A phenylalanine on a loop, flanked by a leucine and a second phenylalanine, is the landmark of this site on a bacterial DUF1499 domain-containing protein. Nearby lie another loop and a helix bearing lysine and arginine side chains.

The target sequence is: MPRTLKPCPSSPNCVSSLAEEDSQHRVPPLSWTGDLVQAKGRLRQAVLAAGYATFVVEEDTYWRVEFRSRLFRFVDDVEFLFDPQARRIHIRSASRVGHSDLGVNRKRVEKIRLLFP

The starting design, a helical minibinder of 93 residues, is: SALEKFYRYFGEKLASGEVKEATRGSFYIAVLQYIIELAREGPKSKEALRDARELIKDLQEDDDFFAILENKSPQSKEIRRLYKEALKELKLQ

This is the structural model for those sequences.
Amino acid sequence: MPRTLKPCPSSPNCVSSLAEEDSQHRVPPLSWTGDLVQAKGRLRQAVLAAGYATFVVEEDTYWRVEFRSRLFRFVDDVEFLFDPQARRIHIRSASRVGHSDLGVNRKRVEKIRLLFP
Amino acid sequence: SALEKFYRYFGEKLASGEVKEATRGSFYIAVLQYIIELAREGPKSKEALRDARELIKDLQEDDDFFAILENKSPQSKEIRRLYKEALKELKLQ
Repeated sequence: MPRTLKPCPSSPNCVSSLAEEDSQHRVPPLSWTGDLVQAKGRLRQAVLAAGYATFVVEEDTYWRVEFRSRLFRFVDDVEFLFDPQARRIHIRSASRVGHSDLGVNRKRVEKIRLLFP
Repeated sequence: SALEKFYRYFGEKLASGEVKEATRGSFYIAVLQYIIELAREGPKSKEALRDARELIKDLQEDDDFFAILENKSPQSKEIRRLYKEALKELKLQ
């Protein structure tokens, strides 16, 4: 079955590029130029540079990465859905527990975007 | 380790009800409060000072910490205030 990104719950500890444009959860998708394999290589390096990341699913069109706190036991899930036709990478970053993430998930997406030229 | 001692400190705060819930915000507030307490004991205890310095370094290397400091929520404002106080107590500013 094709992979997809679940909608964000109502809590503010989730951002998604598939959220409605005027949603509090909305972030822009990533985009790339050039070869997809090379773009995936750059994205992988950006993810590893953005924090303590462990790839737990790495498929042709879908990645799931766990970001963990080195100091505490928080786990955030970052999912990527590759759309080669549109040359877009949809992204969802969400905490597993709690209500507020103090902005961590949005900032993580922005950090990955800055590191993924 | 200093972190294991912190988890015991935090567990006692949860058990006493001083901390109501183990959340991202309550962890960062509590670890900074703990660092400040240790730093204030530092003149009388080399171990306390060492632990405080170890924890502040671990916190500064935490990938999420500085993003939390930039957040506008009341908890992030308190975390910023405590961080400034911790640095002052450790003479790291």

Every structure and outcome here is a computed prediction, with no affinity measurement behind it. Each step changes the parent, meaning the best design so far, and is compared with it. Changed residues always belong to the binder, and the residues they touch belong to the target.

Q: Binder Arg24 lies against target Phe74 and Asp101, forms a salt bridge with Asp76 and hydrogen-bonds to Ser95. Gly25 grazes Leu102, and Glu70 pairs with Lys107. Are Arg24Gln, Gly25Pro and Glu70Asp harmful or helpful to the complex?

A: Very harmful, by prediction, so the parent stays. Asp70 keeps the salt bridge and Pro25 meets Leu102, but Gln24 loses both polar links. That loss is a likely cause, though proline may also disturb the helix.

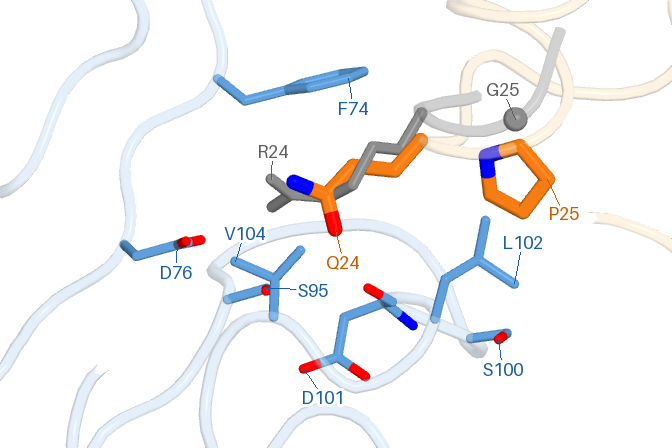
Arg24Gln and Gly25Pro near target Phe74, Asp76, Ser95 and Leu102, with old side chains gray, new ones orange and target residues blue. Here and below, any dashes link polar atoms that lie close in one sampled model; only those that persist from model to model count as bonds in the text.

Q: Binder Val31 rests on target Phe72, and Ile68 on Leu102 and Val104. With Val31Glu and Ile68Asp, would the complex be more or less stable?

A: Far less stable in the model, and both are dropped. No reliable bound arrangement emerges. Each change puts a charge against a hydrophobic patch, where shedding water is probably costly.

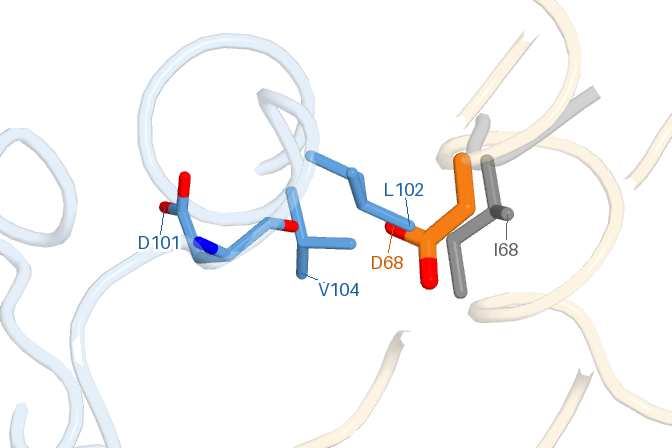
Ile68Asp beside target Asp101, Leu102 and Val104.

Q: Binder Asp62 hydrogen-bonds to target Ser69, and Ala67 touches Lys107. Asp64 contacts Val104 and pairs with Arg108, while sitting near the like charge of Asp76. Do Asp62Asn, Asp64Asn and Ala67Asp improve recognition?

A: No, predicted recognition worsens, and the parent stands. Asn62 keeps its hydrogen bond and Asp67 touches Lys107, but Asn64 gives up the salt bridge. Binder Phe27 also shifts from target Phe74 toward Leu71, and Val31 leaves Phe72. Looser packing may explain the decline.

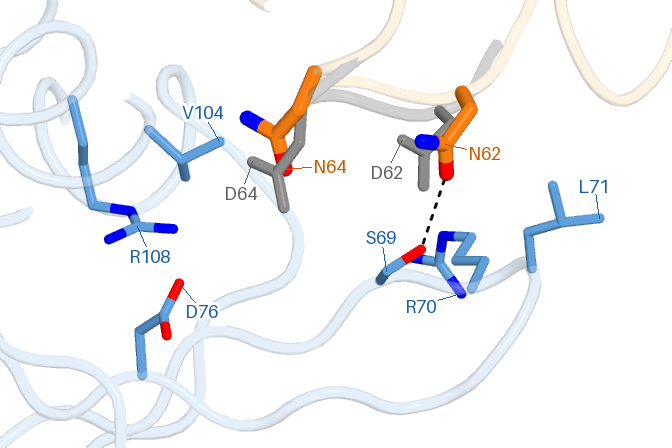
Asp62Asn and Asp64Asn near target Ser69, Leu71, Asp76, Val104 and Arg108.

Q: Binder Leu14 has no lasting target contact, Asp63 lies against target Gly51, and Asp64 pairs with Arg108. Does the variant with Leu14Val, Asp63Glu and Asp64Glu bind more tightly than the parent?

A: No, predicted binding is much weaker, and it is discarded. The model cannot place the binder with confidence, leaving no contacts to explain why such conservative changes fare so poorly.

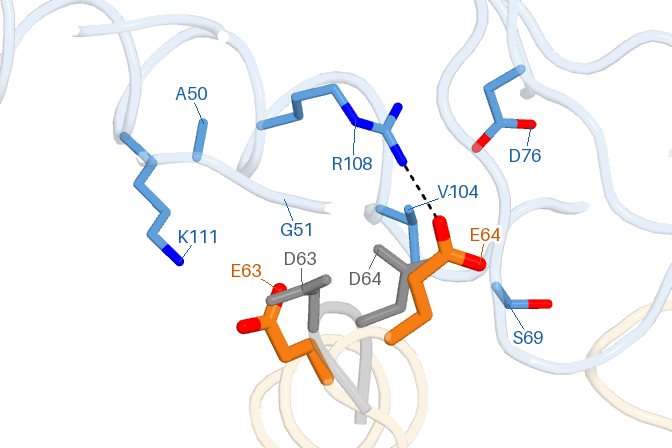
Asp64Glu and Asp63Glu near target Gly51, Asp76, Val104 and Arg108.

Q: Binder Val31 touches target Phe72, Ala67 touches Lys107, and Gln75 only brushes Leu102. Could Val31Phe, Ala67Leu and Gln75Glu boost binding?

A: Yes, a boost is predicted, and all three enter the parent. Phe31 spans Leu71 and Phe72, Leu67 reaches Arg108 as well as Lys107, and Glu75 settles on Leu102. Broader packing probably helps, though the credit cannot be divided.

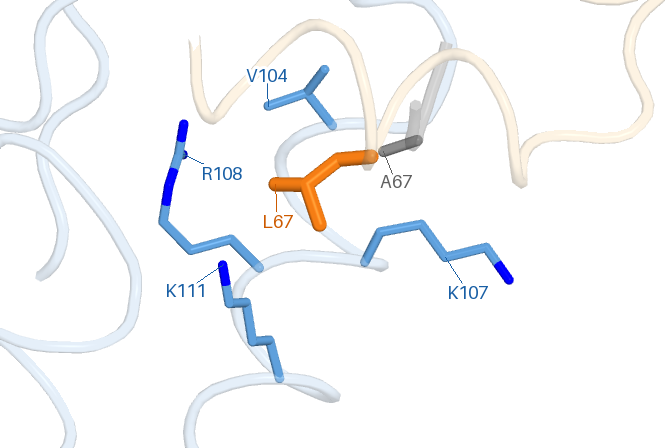
Ala67Leu among target Val104, Lys107, Arg108 and Lys111.

Q: Binder Leu3 now grazes target Leu71, Glu61 grazes Arg70, and Asp64 still pairs with Arg108. Are Leu3Phe, Glu61Asp and Asp64Gly harmful or helpful?

A: Harmful in the model, so none is kept. Phe3 rests on Leu71, but Asp61 loses touch and Gly64 hardly reaches Val104. Binder Tyr7 also loses its hydrogen bond to the target Leu71 backbone. Glycine may loosen its helix as well as removing contacts.

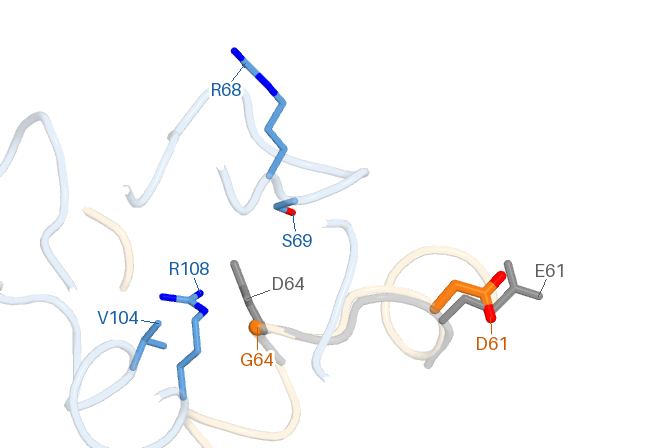
Asp64Gly and Glu61Asp near target Arg68, Ser69, Val104 and Arg108.

Q: Binder Leu67 lies along target Lys107 and Arg108, while Asn71 touches Leu102 and hydrogen-bonds to its backbone. With Leu67Asp and Asn71Phe, would the complex be more or less stable?

A: More stable, by prediction, and this becomes the parent. Asp67 stays against Lys107 and forms a salt bridge with Lys111, while binder Phe71 trades the hydrogen bond for packing on Leu102 and Gly103. These gains seem to outweigh the loss of binder Asp64's bridge to Arg108. Asp67 also appeared in the third step, without the Lys111 link, so its value may depend on its neighbours.

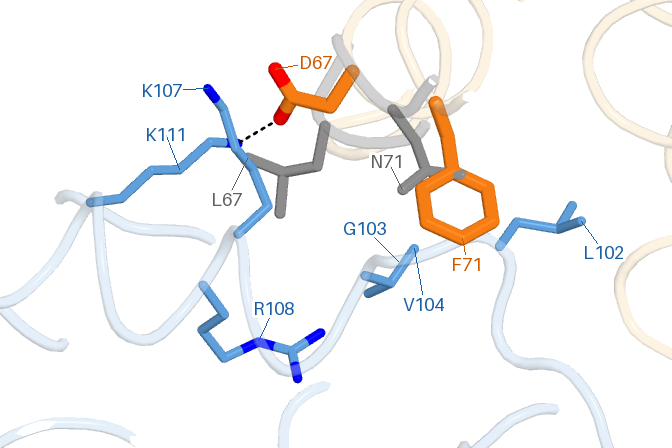
Leu67Asp and Asn71Phe beside target Leu102, Gly103, Lys107 and Lys111.

Q: Binder Gly25 brushes target Leu102, and Phe27 contacts Phe72 and Phe74. Asp63 hydrogen-bonds to the Tyr52 backbone and, through its own backbone, to Lys111. Do Gly25Leu, Phe27Ser and Asp63Met improve recognition?

A: No, computed recognition is about the same, and the parent remains. Leu25 adds little, and Ser27 keeps only Phe72. Met63 holds the Lys111 link and exchanges Tyr52 for Gly51. Position 27 apparently can do without a ring.

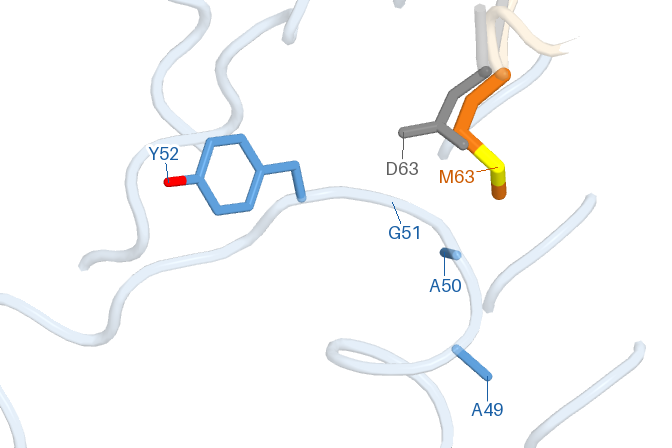
Asp63Met near target Ala50, Gly51 and Tyr52.

Q: Binder Arg24 bonds to target Asp76 and Ser95 amid Phe74, Asp101 and Leu102, and Phe31 covers Leu71 and Phe72. Does the Arg24Met, Phe31Val variant bind more tightly?

A: No, modelled binding is far weaker, and it is set aside. Met24 finds hydrophobic partners but cannot replace the polar bonds, while Val31 scarcely reaches Phe72. Both losses plausibly matter.

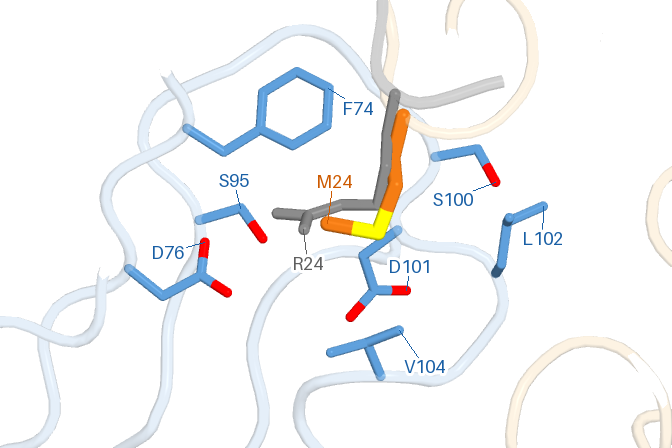
Arg24Met among target Phe74, Asp76, Ser95, Leu102 and Val104.

Q: Binder Tyr7 hydrogen-bonds to the target Leu71 backbone, Thr23 grazes Phe74, and Arg24 holds Asp76 and Ser95. Could Tyr7Glu, Thr23Ile and Arg24Gln boost binding?

A: No, they are expected to reduce it, so the parent stays. Glu7 gains a salt bridge with Arg73 and Ile23 meets Gly98. These apparently cannot offset the losses, which again include the bonds to Asp76 and Ser95.

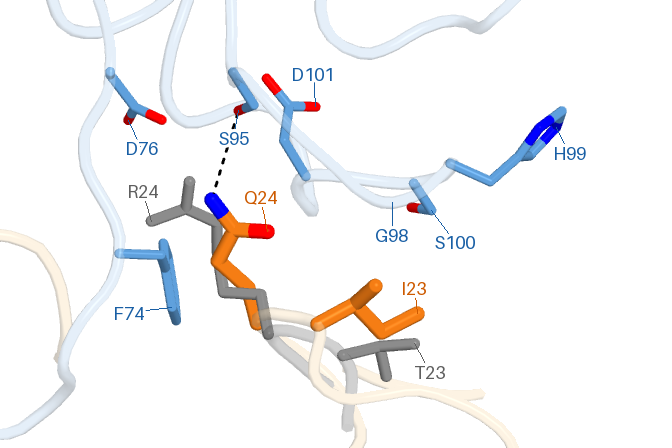
Arg24Gln and Thr23Ile near target Phe74, Asp76, Ser95 and Gly98.

Q: Binder Asp63 links to target Tyr52 and Lys111, and Ile68 sits on Leu102 and Val104. Are Asp63Ile and Ile68Arg harmful or helpful?

A: Strongly harmful, by prediction, and neither is kept. Ile63 makes only glancing contacts, and Arg68 loses Val104. Binder Asp62 and Asp67 also lose their links to Ser69 and Lys111. Since methionine was tolerated at 63, the charged residue at 68 is the likelier cause.

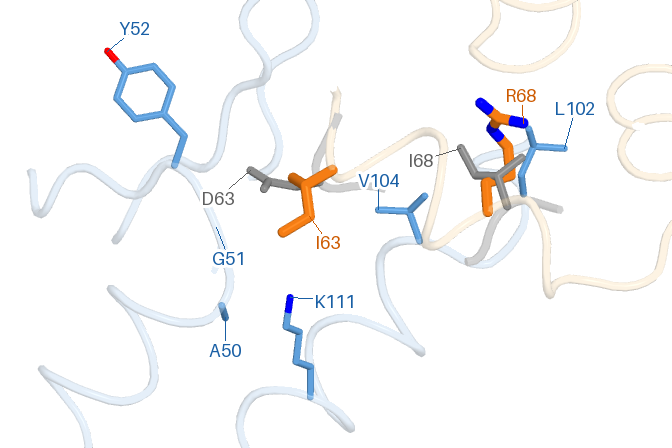
Ile68Arg and Asp63Ile near target Tyr52, Leu102, Val104 and Lys111.

Q: Binder Tyr7 bonds to the target Leu71 backbone, and Ile79 just brushes Leu102. With Tyr7Gly and Ile79Val, would the complex be more or less stable?

A: About equally stable in the model, so the parent is retained. Neither new residue keeps a lasting contact, which suggests that the tyrosine's hydrogen bond contributes little.

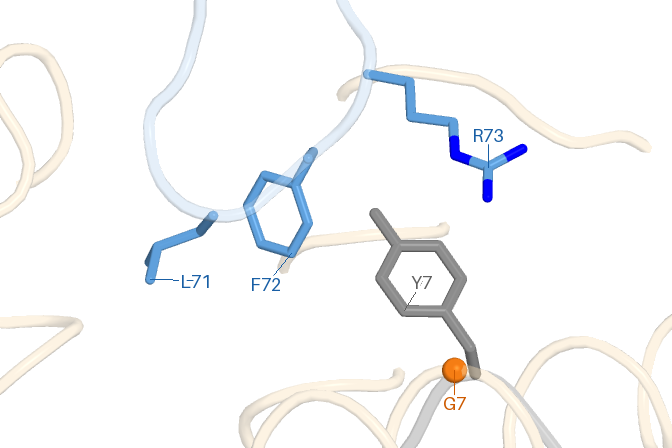
Tyr7Gly beside target Leu71, Phe72 and Arg73.

Q: Binder Phe27 lies on target Phe72 and Phe74, and Asp64 now touches only Val104. Do Phe27Thr and Asp64Asn improve recognition?

A: Yes, predicted recognition improves, and both join the parent. The new residues keep the same partners, and binder Tyr28 now reaches Phe74, perhaps because threonine leaves it room. Unlike in the third step, Asp64 has no salt bridge to lose, so removing its charge may cost little.

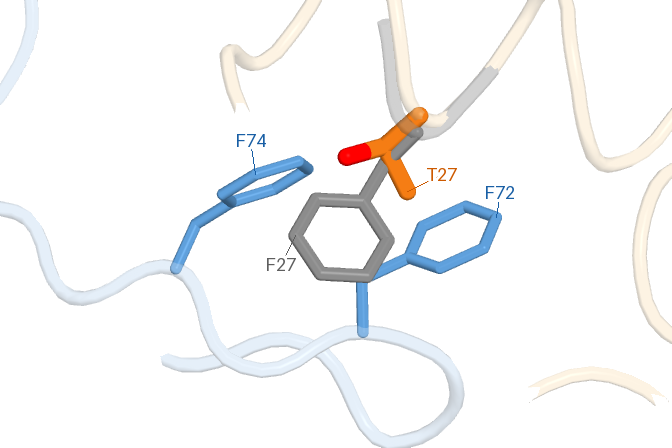
Phe27Thr against target Phe72 and Phe74.

Q: Binder Phe6 grazes target Phe72, and Arg24 bonds to Asp76 and Ser95. Does the Phe6Gln, Arg24Leu variant bind more tightly?

A: No, computed binding is far weaker, and it is dropped. Gln6 loses contact, and binder Tyr28 leaves Phe74. Leu24 nestles against Phe74, Asp101 and Leu102, but packing again seems a poor substitute for arginine's polar bonds.

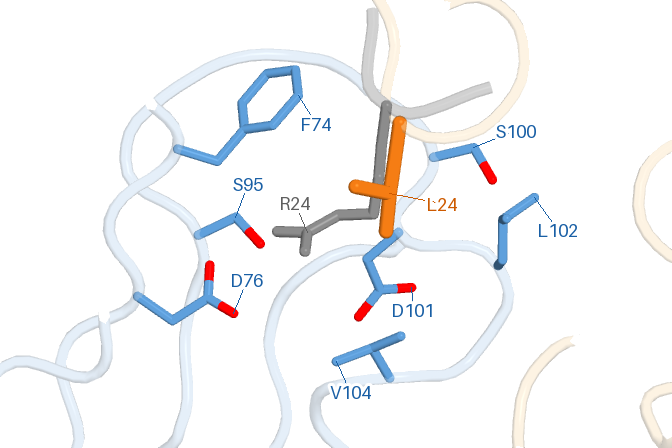
Arg24Leu among target Phe74, Asp76, Ser95, Asp101 and Leu102.

Q: Binder Leu3 touches target Leu71, Phe31 covers Leu71 and Phe72, and Ile68 covers Leu102 and Val104. Could Leu3Val, Phe31Val and Ile68Trp boost binding?

A: No, a large drop is predicted, and the parent stands. Val3 keeps its contact, but Val31 loses Leu71, Trp68 loses Val104, and binder Asp67 parts from Lys111. Valine may be too small for its patch and tryptophan too bulky for its own.

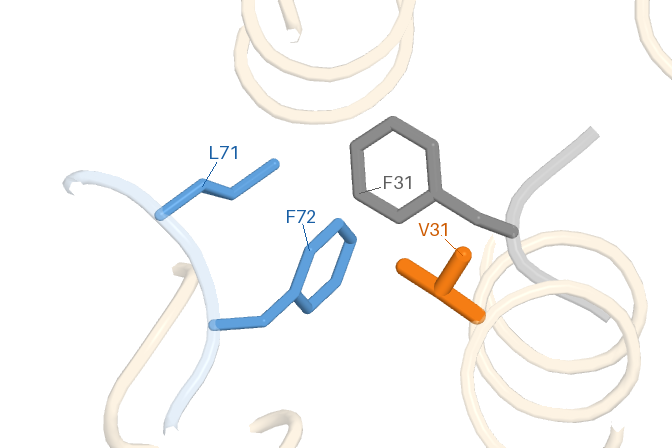
Phe31Val beside target Leu71 and Phe72.

Q: Binder Arg24 bonds to target Asp76 and Ser95 while touching Phe74, Asp101 and Val104, and Leu59 grazes Leu71. Are Arg24Met and Leu59Met harmful or helpful?

A: Harmful, by prediction, so neither is adopted. Met59 still only grazes Leu71, and Met24 keeps the packing partners but neither polar bond. Although other contacts shift too, this points to arginine's charged tip as the important part.

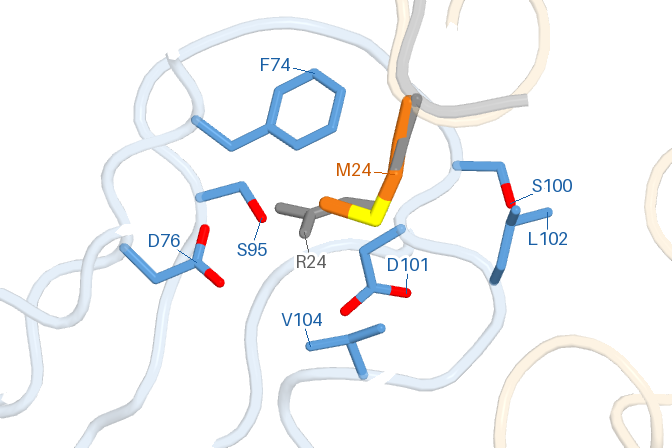
Arg24Met among target Phe74, Asp76, Ser95, Asp101 and Val104.

Q: Binder Asp58 touches target Leu71, and binder Phe71 lies on target Leu102 and Gly103. With Asp58Glu and Phe71Tyr, would the complex be more or less stable?

A: About equally stable in the model, and the parent stays. Both residues keep their partners, and the added hydroxyl finds no hydrogen bond with the target.

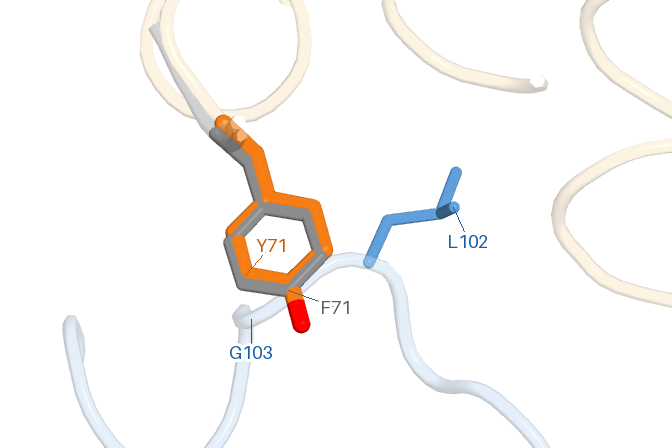
Phe71Tyr against target Leu102 and Gly103.

The best design overall comes from the thirteenth step and carries Phe27Thr, Val31Phe, Asp64Asn, Ala67Asp, Asn71Phe and Gln75Glu. It is predicted to bind far better than the start, with a confidently modelled interface.

Its sequence is: SALEKFYRYFGEKLASGEVKEATRGSTYIAFLQYIIELAREGPKSKEALRDARELIKDLQEDDNFFDILEFKSPESKEIRRLYKEALKELKLQ

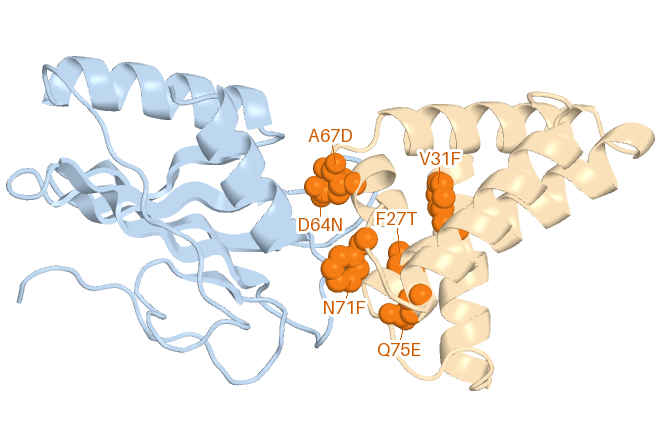
The whole final complex, with the target pale blue, the binder pale orange and side chains that differ from the start as orange spheres.

For this target, the predictions favor an arginine at binder position 24, reaching past target Phe74 to Asp76 and Ser95. Every variant replacing it fares worse, although each carries other changes too. They also favor covering two hydrophobic patches. Target Leu71, Phe72 and Phe74 suit phenylalanine at binder 31, with threonine at 27 beside Tyr28. Target Leu102, Gly103 and Val104 suit isoleucine at binder 68 and an aromatic ring at 71. Along the target's basic helix, aspartate at binder 67 can pair with Lys111, with neutral asparagine at 64 resting on Val104.

The predictions argue against charges at binder 31 or 68, shrinking 31 back to valine, tryptophan at 68, and trading the polar bonds of Arg24 for packing alone.